# Shaping a minibinder against an IS200-like transposase domain

The binder covered a patch made of one target helix and the loop residues on either side of it. The helix offered an aromatic ring, a leucine and a pair of glycines, while the loop after it was polar and carried both charges. The target was a transposase IS200-like domain-containing protein from Acidobacteriaceae, and the binder was a helical miniprotein of 92 residues.

Target sequence: MFLAPQELRTYFITTVTADRHRLFQLDRNATLLLNILETHRLKQTYALHAFVLMPDHVHLLLTPSPLISLEKSMQLIKGGFSFQLKSGKEVWARSYDSRRIEDRESFLNHETYTHLNPVKSKLSPTPAAYPYSSAALPHRTDPPPSHFR

Starting binder: MSKAEILKKSLEKQIEIIDEGIEILAELLKHTMLPKEDLEMIKERAEELKEMLKKAGFNEEALEKIKNIVKATLEFISIVMELVIEDLEKQQ

Modelled complex:
Amino acid sequence: MFLAPQELRTYFITTVTADRHRLFQLDRNATLLLNILETHRLKQTYALHAFVLMPDHVHLLLTPSPLISLEKSMQLIKGGFSFQLKSGKEVWARSYDSRRIEDRESFLNHETYTHLNPVKSKLSPTPAAYPYSSAALPHRTDPPPSHFR
Amino acid sequence: MSKAEILKKSLEKQIEIIDEGIEILAELLKHTMLPKEDLEMIKERAEELKEMLKKAGFNEEALEKIKNIVKATLEFISIVMELVIEDLEKQQ
Repeated sequence: MFLAPQELRTYFITTVTADRHRLFQLDRNATLLLNILETHRLKQTYALHAFVLMPDHVHLLLTPSPLISLEKSMQLIKGGFSFQLKSGKEVWARSYDSRRIEDRESFLNHETYTHLNPVKSKLSPTPAAYPYSSAALPHRTDPPPSHFR
Repeated sequence: MSKAEILKKSLEKQIEIIDEGIEILAELLKHTMLPKEDLEMIKERAEELKEMLKKAGFNEEALEKIKNIVKATLEFISIVMELVIEDLEKQQ
């Protein structure tokens, strides 16, 4: 069953590491999560429109496939990362925040927020200079849903 | 039994469950075109966990670290199992 484009649900996701551990200060950890995100994007589990891996939290702007729930998409990302990281400690805080994006203006605002996050946090002089952001990796993103264009 | 001995025995049983999950996944995957990379990673992790558990002895700190890795492994098996089962159901 196919949904009409306007029935697709786009979400802005914030997920935080357990105890605010700064996991993504280590390039190996950030690269692992970036590769997991890309793997599932290429499998079309979801369309991924923007992302940033801050040292202790992640923002995602994504549209799950009509066949796959947001919850399942998040299980694949977070559970896969926890498994592959092989951490002796808890990896993620217990839950994540999700917010449905209802219109084009909100989509653009959240995209901008995502890309400006490292600049505002003084981790990078420009959005494109932060290596773990879709601003630096535009080839690892998908176009917005057609109803937000 | 001490707290460490109870924990170690619990982890041994959970690793047996991981091994059973591996067997089930392997059998189910024979009937799909899904990639086997996740299964191979789970197999490798199961062997690593057995070695880690032997080396930990009854050290509580080491056993607690192993506990967290076992938990993530069991959760990942569940996630992969659901995907494989959903794929098999679509083939009907």

All structures and changes in binding described here were computed, and none was checked by experiment.

At the start, the binder's helix 2 met target Phe83, Gln84 and Lys86, while its helix 3 ran along the site from target Lys72 to Glu90. Each round made one or more swaps in the template, the best design so far, and was compared with it. Swaps always refer to binder residues.

## The target helix, from Lys72 to Phe83

Round 1 tried Lys65→Met + Ile79→Gly, both in helix 3, and ranked lower. Methionine lay against target Gly88 as lysine had, but glycine gave up most of the isoleucine's contact with target Gln75 and Leu76. Glycine leaves a gap and tends to loosen a helix, making it the likelier culprit, though it was not tested alone.

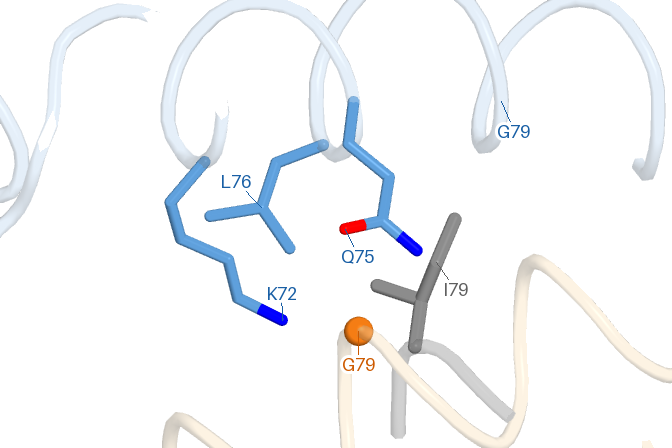
Ile79→Gly beside target Lys72, Gln75, Leu76 and Gly79, with the old side chain gray, the new one orange and target residues blue. Throughout, dashed lines are the polar contacts of just the one model drawn; the text follows the consensus of the predictions, so the two can differ.

Arg45→Gln + Glu86→Asp, in round 2, ranked far worse. The complex could no longer be modelled with confidence. In the template, Arg45 of helix 2 had hydrogen-bonded to the backbone of target Phe83 and rested against Phe83 and Lys86, whereas binder Glu86 only grazed target Lys72. The shorter glutamine probably could not replace arginine's reach.

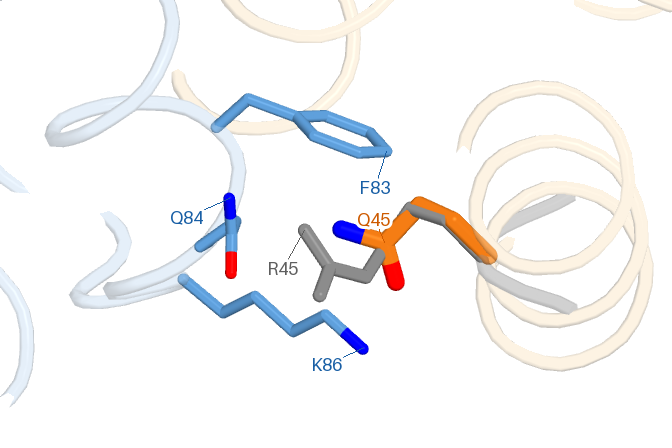
Arg45→Gln with target Phe83, Gln84 and Lys86.

In round 3, Ala72→Ile was predicted to be harmful. The helix 3 alanine had sat against target Ser82. Isoleucine reached Phe83 as well, but binder Ile69 lost contact with target Ser87. A branched, hydrophobic side chain may have fitted this spot awkwardly, despite touching more of the target.

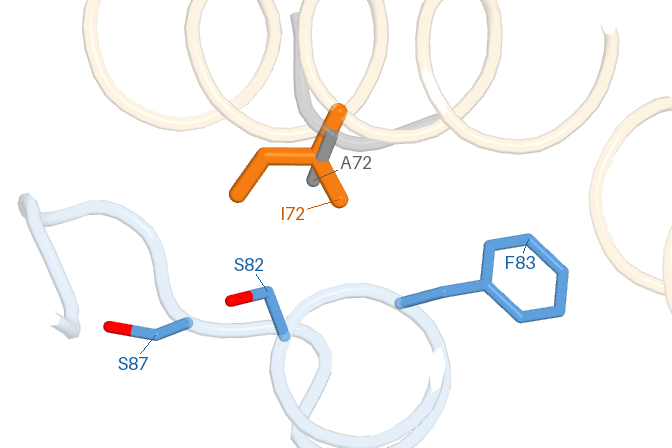
Ala72→Ile with target Ser82, Phe83 and Ser87.

Round 4, Glu82→Gln, ranked much lower. Removing the charge from this helix 3 position broke its salt bridge with target Lys72, and glutamine only brushed Lys72 and Gln75. Binder Glu86 took over the pairing with the lysine, however, so the contacts did not readily explain so large a drop. The starting design remained the template.

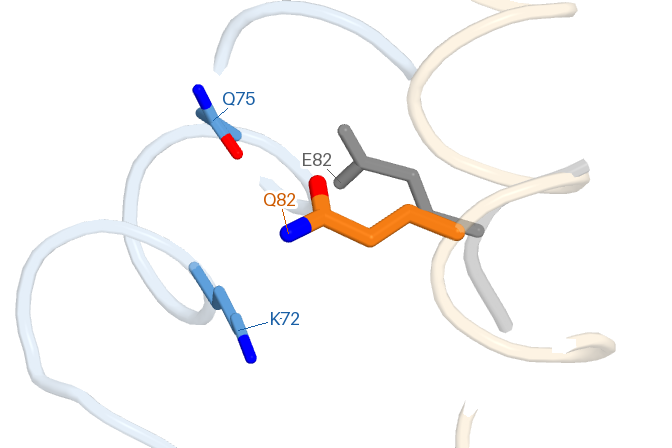
Glu82→Gln with target Lys72 and Gln75.

## Around target Phe83 and Lys86

Round 5 combined Phe76→Tyr + Glu86→Asp and ranked higher. The helix 3 phenylalanine had covered target Gly80 and Phe83, and tyrosine extended that cover to Gly79. Glycines leave a helix's backbone exposed, offering a flat bed for a ring. Asp86 made no lasting target contact, so tyrosine was the more plausible, though unproven, source of the gain. Both swaps entered the template.

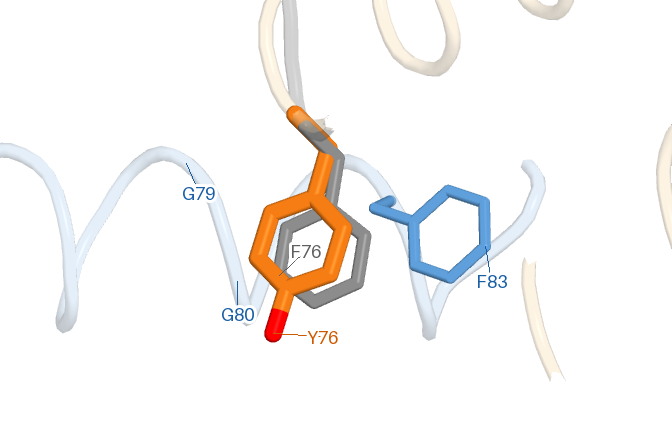
Phe76→Tyr with target Gly79, Gly80 and Phe83.

With Ile42→Leu + Thr73→Trp, round 6 ranked far worse. No reliable binding arrangement emerged. Ile42 in helix 2 and Thr73 in helix 3 had both touched target Phe83. Tryptophan may have been too large for the space beside that ring, although leucine's different branching could also have contributed.

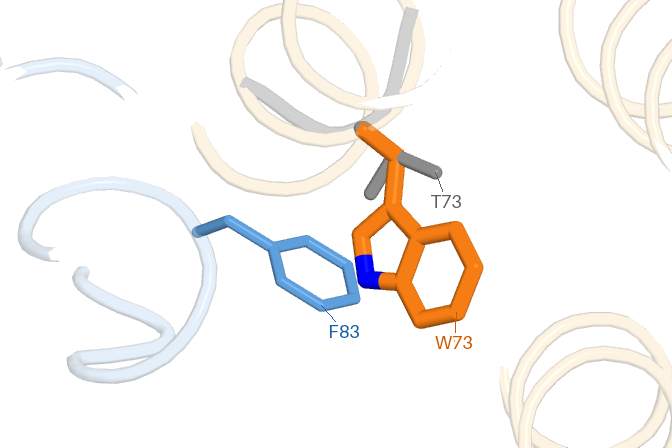
Thr73→Trp near target Phe83, with the variant laid onto the earlier design's pose.

The lone swap of round 7, Glu48→Ile, was predicted to be very harmful. It removed the salt bridge from helix 2 to target Lys86, and the binder's placement became uncertain. Isoleucine offers nothing to a lysine's charged tip, which suggested that this charge pair helped hold the binder in place.

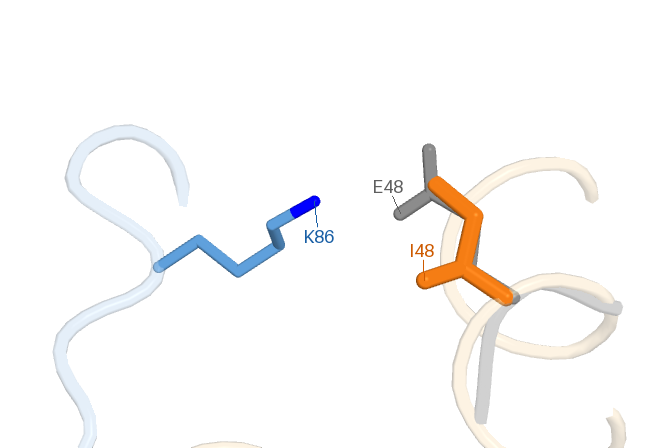
Glu48→Ile near target Lys86, with the variant laid onto the earlier design's pose.

## The binder's loop and the rim of the site

Round 8 made Pro35→Ser and ranked better. Neither residue, in the loop before helix 2, had any persistent contact with the target, so the interface offered no explanation. A more flexible loop may have let the helices settle differently. Ser35 was carried forward.

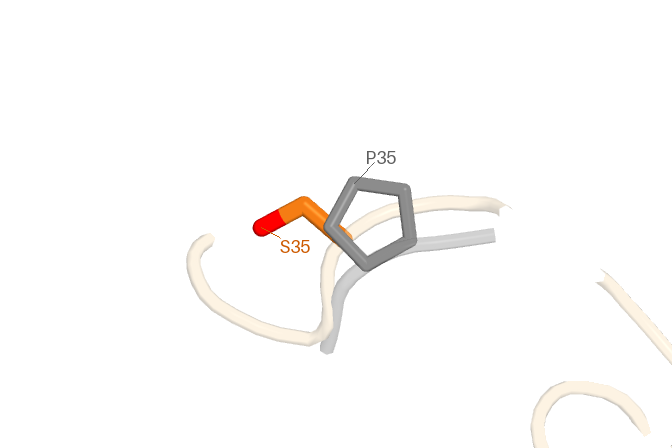
Pro35→Ser, with no target residue close enough to be drawn.

In round 9, Ser10→Glu + Met33→Pro + Ala72→Asn + Lys90→Arg was predicted to be helpful. Position 10 in helix 1 and position 33 in the loop stayed clear of the target. Asn72 kept the contact with target Ser82, a reasonable partner for a compact polar side chain, and Arg90 settled against target Leu67, which lysine had hardly reached. Binder Asn68 also shifted its hydrogen bonding from the backbone of target Gly88 to that of Ser87 and Lys89. No single swap could be credited, and all four joined the template.

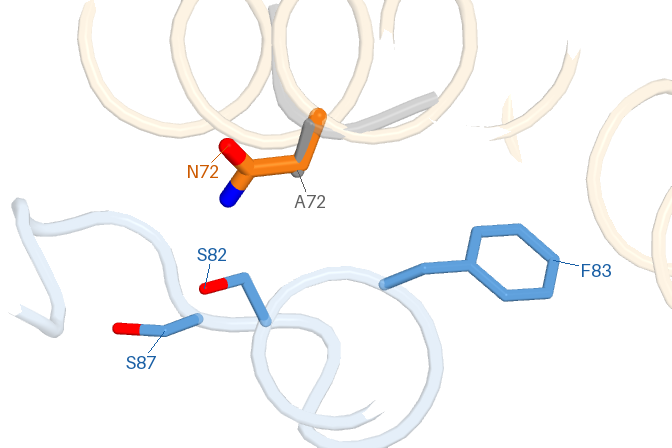
Ala72→Asn with target Ser82, Phe83 and Ser87.

Glu64→Lys + Glu82→Ala ranked about level with the template in round 10 and was not kept. Position 64 only skimmed target Gly88 with either charge. Alanine gave up the salt bridge to target Lys72 at no apparent cost, so that bridge seemed dispensable here. The penalty in round 4 may have been specific to glutamine or to the earlier template.

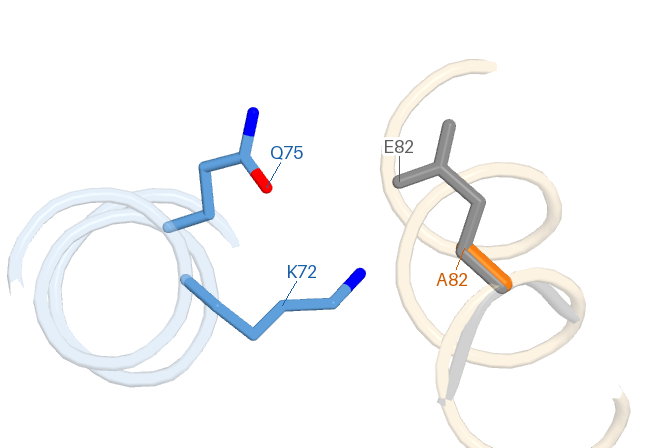
Glu82→Ala with target Lys72 and Gln75.

Round 11, Lys65→Asn + Asn68→Gln, was predicted to be harmless but no improvement. Asn65 still lay against target Gly88. The longer Gln68 lost the hydrogen bonds to the target backbone, yet stayed against Gly88 and Lys89 and reached Glu90. The added contact may have offset the loss, and the template stood.

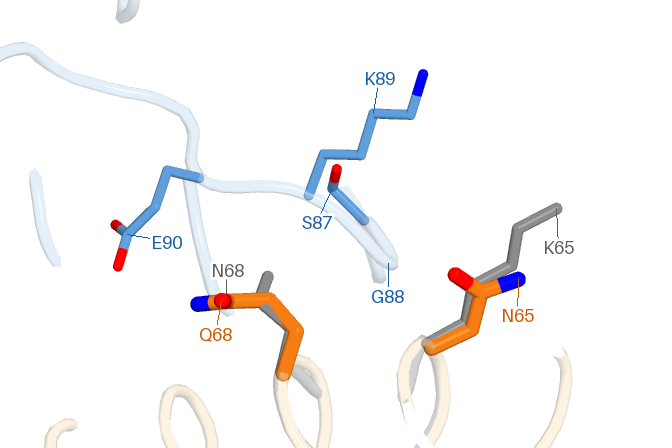
Asn68→Gln + Lys65→Asn with target Ser87, Gly88, Lys89 and Glu90.

## Across the faces of helices 2 and 3

Round 12 brought Met41→Phe + Arg90→Tyr and ranked far lower. Methionine in helix 2 had touched both target Phe83 and Gln84, but phenylalanine kept only Phe83. Tyr90 still met target Leu67, and a new salt bridge from binder Glu37 to target Lys43 did not rescue the design. A rigid ring may have followed the surface less well than flexible methionine, though either swap could have been responsible.

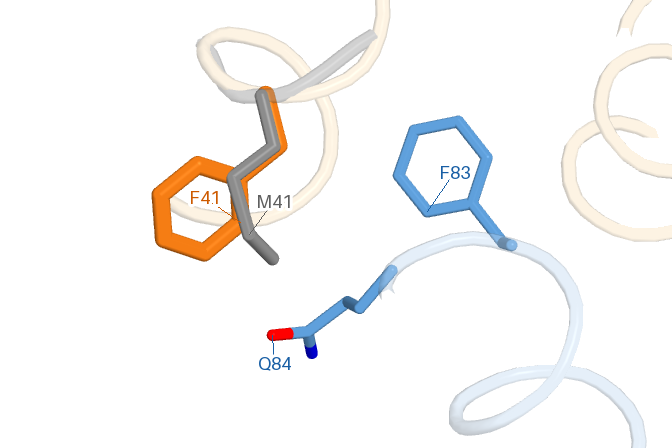
Met41→Phe with target Phe83 and Gln84.

Glu82→Pro, in round 13, ranked much the same as the template and was not adopted. The salt bridge to target Lys72 disappeared again, while binder Leu83 moved against that lysine. This supported the view that the bridge was optional in this template. Proline usually strains a helix, however, so its tolerance here deserved caution.

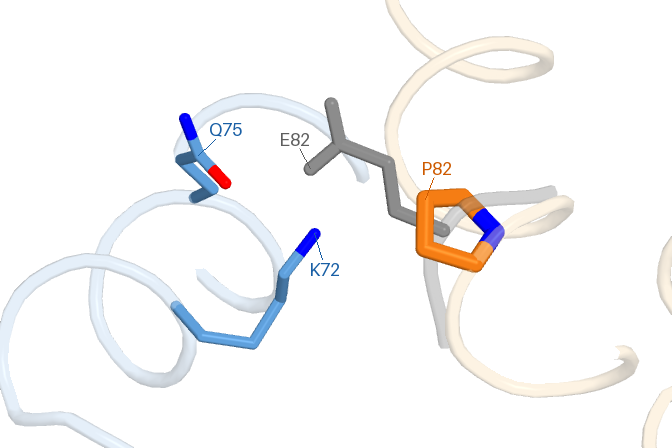
Glu82→Pro with target Lys72 and Gln75.

In round 14, Met41→Phe + Tyr76→Lys + Ile79→Leu + Leu83→Arg ranked far worse. The binder had no dependable modelled position. Lysine removed the ring that had covered target Gly79, Gly80 and Phe83, and arginine put a positive charge where leucine had lightly touched target Ile68 and Leu76. Both changes looked ill suited to nonpolar surfaces, but their effects could not be separated from those of Phe41 and Leu79.

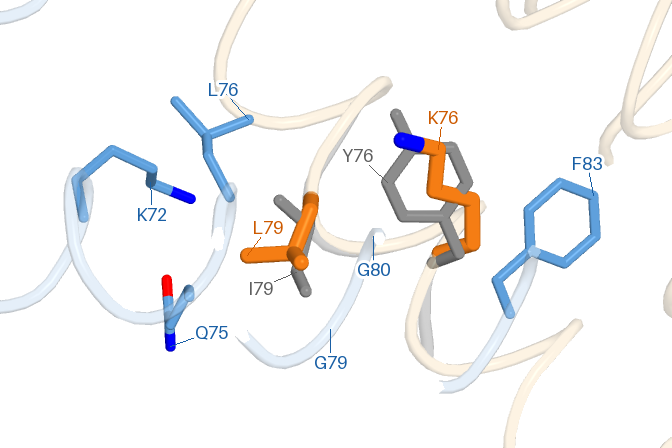
Ile79→Leu + Tyr76→Lys near target Lys72, Gln75, Leu76, Gly79, Gly80 and Phe83, with the variant laid onto the earlier design's pose.

Round 15, Glu48→Lys + Lys65→Pro + Ile69→Val + Ile79→Val, was predicted to be strongly harmful. Lys48 replaced the salt bridge to target Lys86 with two neighboring positive charges, and Pro65 largely withdrew from target Gly88. Val69 retained the contact with target Lys86, as Val79 did with Gln75 and Leu76. Given round 7, the charge reversal was the leading suspect, although proline in helix 3 may have added to the damage.

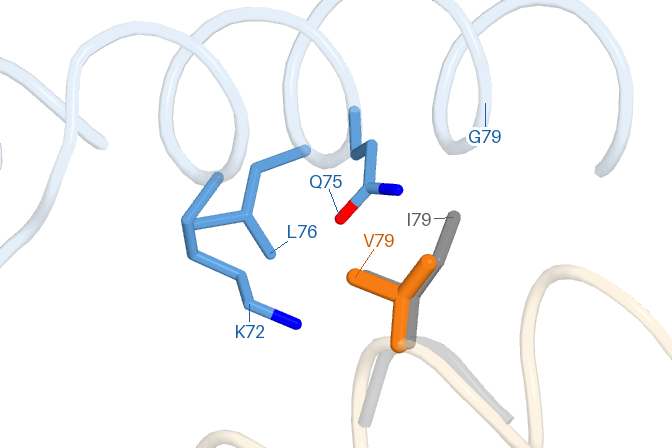
Ile79→Val with target Lys72, Gln75, Leu76 and Gly79.

In round 16, Lys65→Asp ranked neither clearly higher nor lower, and the template was retained. Aspartate stayed against target Gly88 and formed a salt bridge with Lys89. Charge pairs at the rim compete with water, which may explain why this one brought no evident gain.

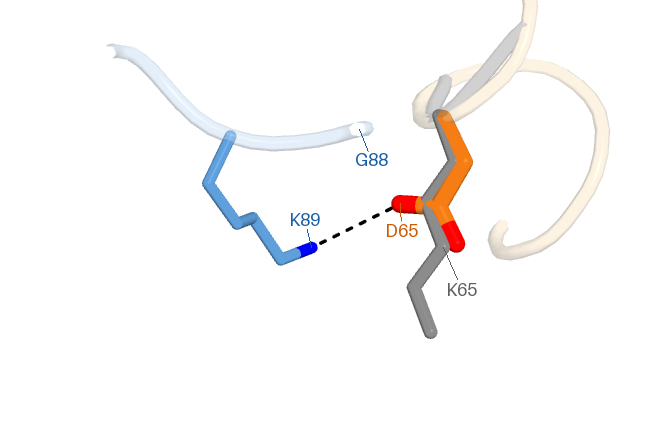
Lys65→Asp with target Gly88 and Lys89.

## The whole interface

The best design was the template from round 9. It ranked far higher than the start and had a confidently predicted interface, carrying Ser10→Glu + Met33→Pro + Pro35→Ser + Ala72→Asn + Phe76→Tyr + Glu86→Asp + Lys90→Arg.

Final binder: MSKAEILKKELEKQIEIIDEGIEILAELLKHTPLSKEDLEMIKERAEELKEMLKKAGFNEEALEKIKNIVKNTLEYISIVMELVIDDLERQQ

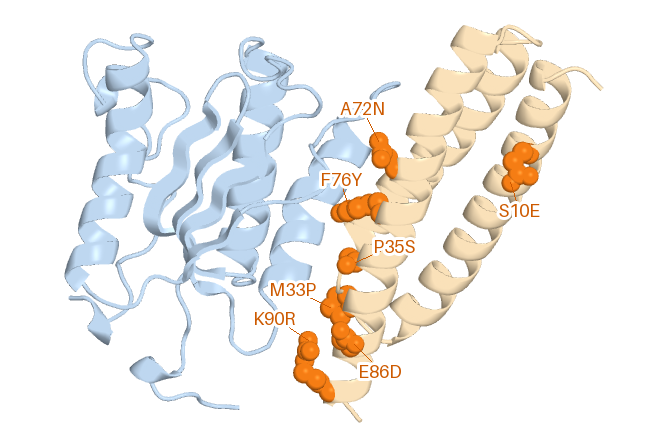
The final complex, with the target pale blue, the binder pale orange and the side chains that differ from the start as orange spheres.

The predictions favored a binder that enclosed target Phe83 and answered the charge of target Lys86. The clearest requirement was an acidic side chain at binder position 48, facing that lysine. The best design surrounded Phe83 with flexible Met41, long hydrogen-bonding Arg45, modestly sized Ile42 and Thr73, and aromatic Tyr76, which also covered the target's glycines. Hydrophobic Ile79 met target Leu76, compact Asn72 met Ser82, and Arg90 met Leu67. Most of these preferences were inferred from combined swaps, while Ser35 helped on its own from outside the interface.

Binder positions 64, 65 and 68 accepted other polar residues, and position 82 could do without its salt bridge in the later template, although glutamine there had fared badly earlier. The predictions argued against losing the acid at 48, adding bulk around target Phe83, shortening Arg45, replacing the ring at 76 with a charge, or stripping the side chain from 79.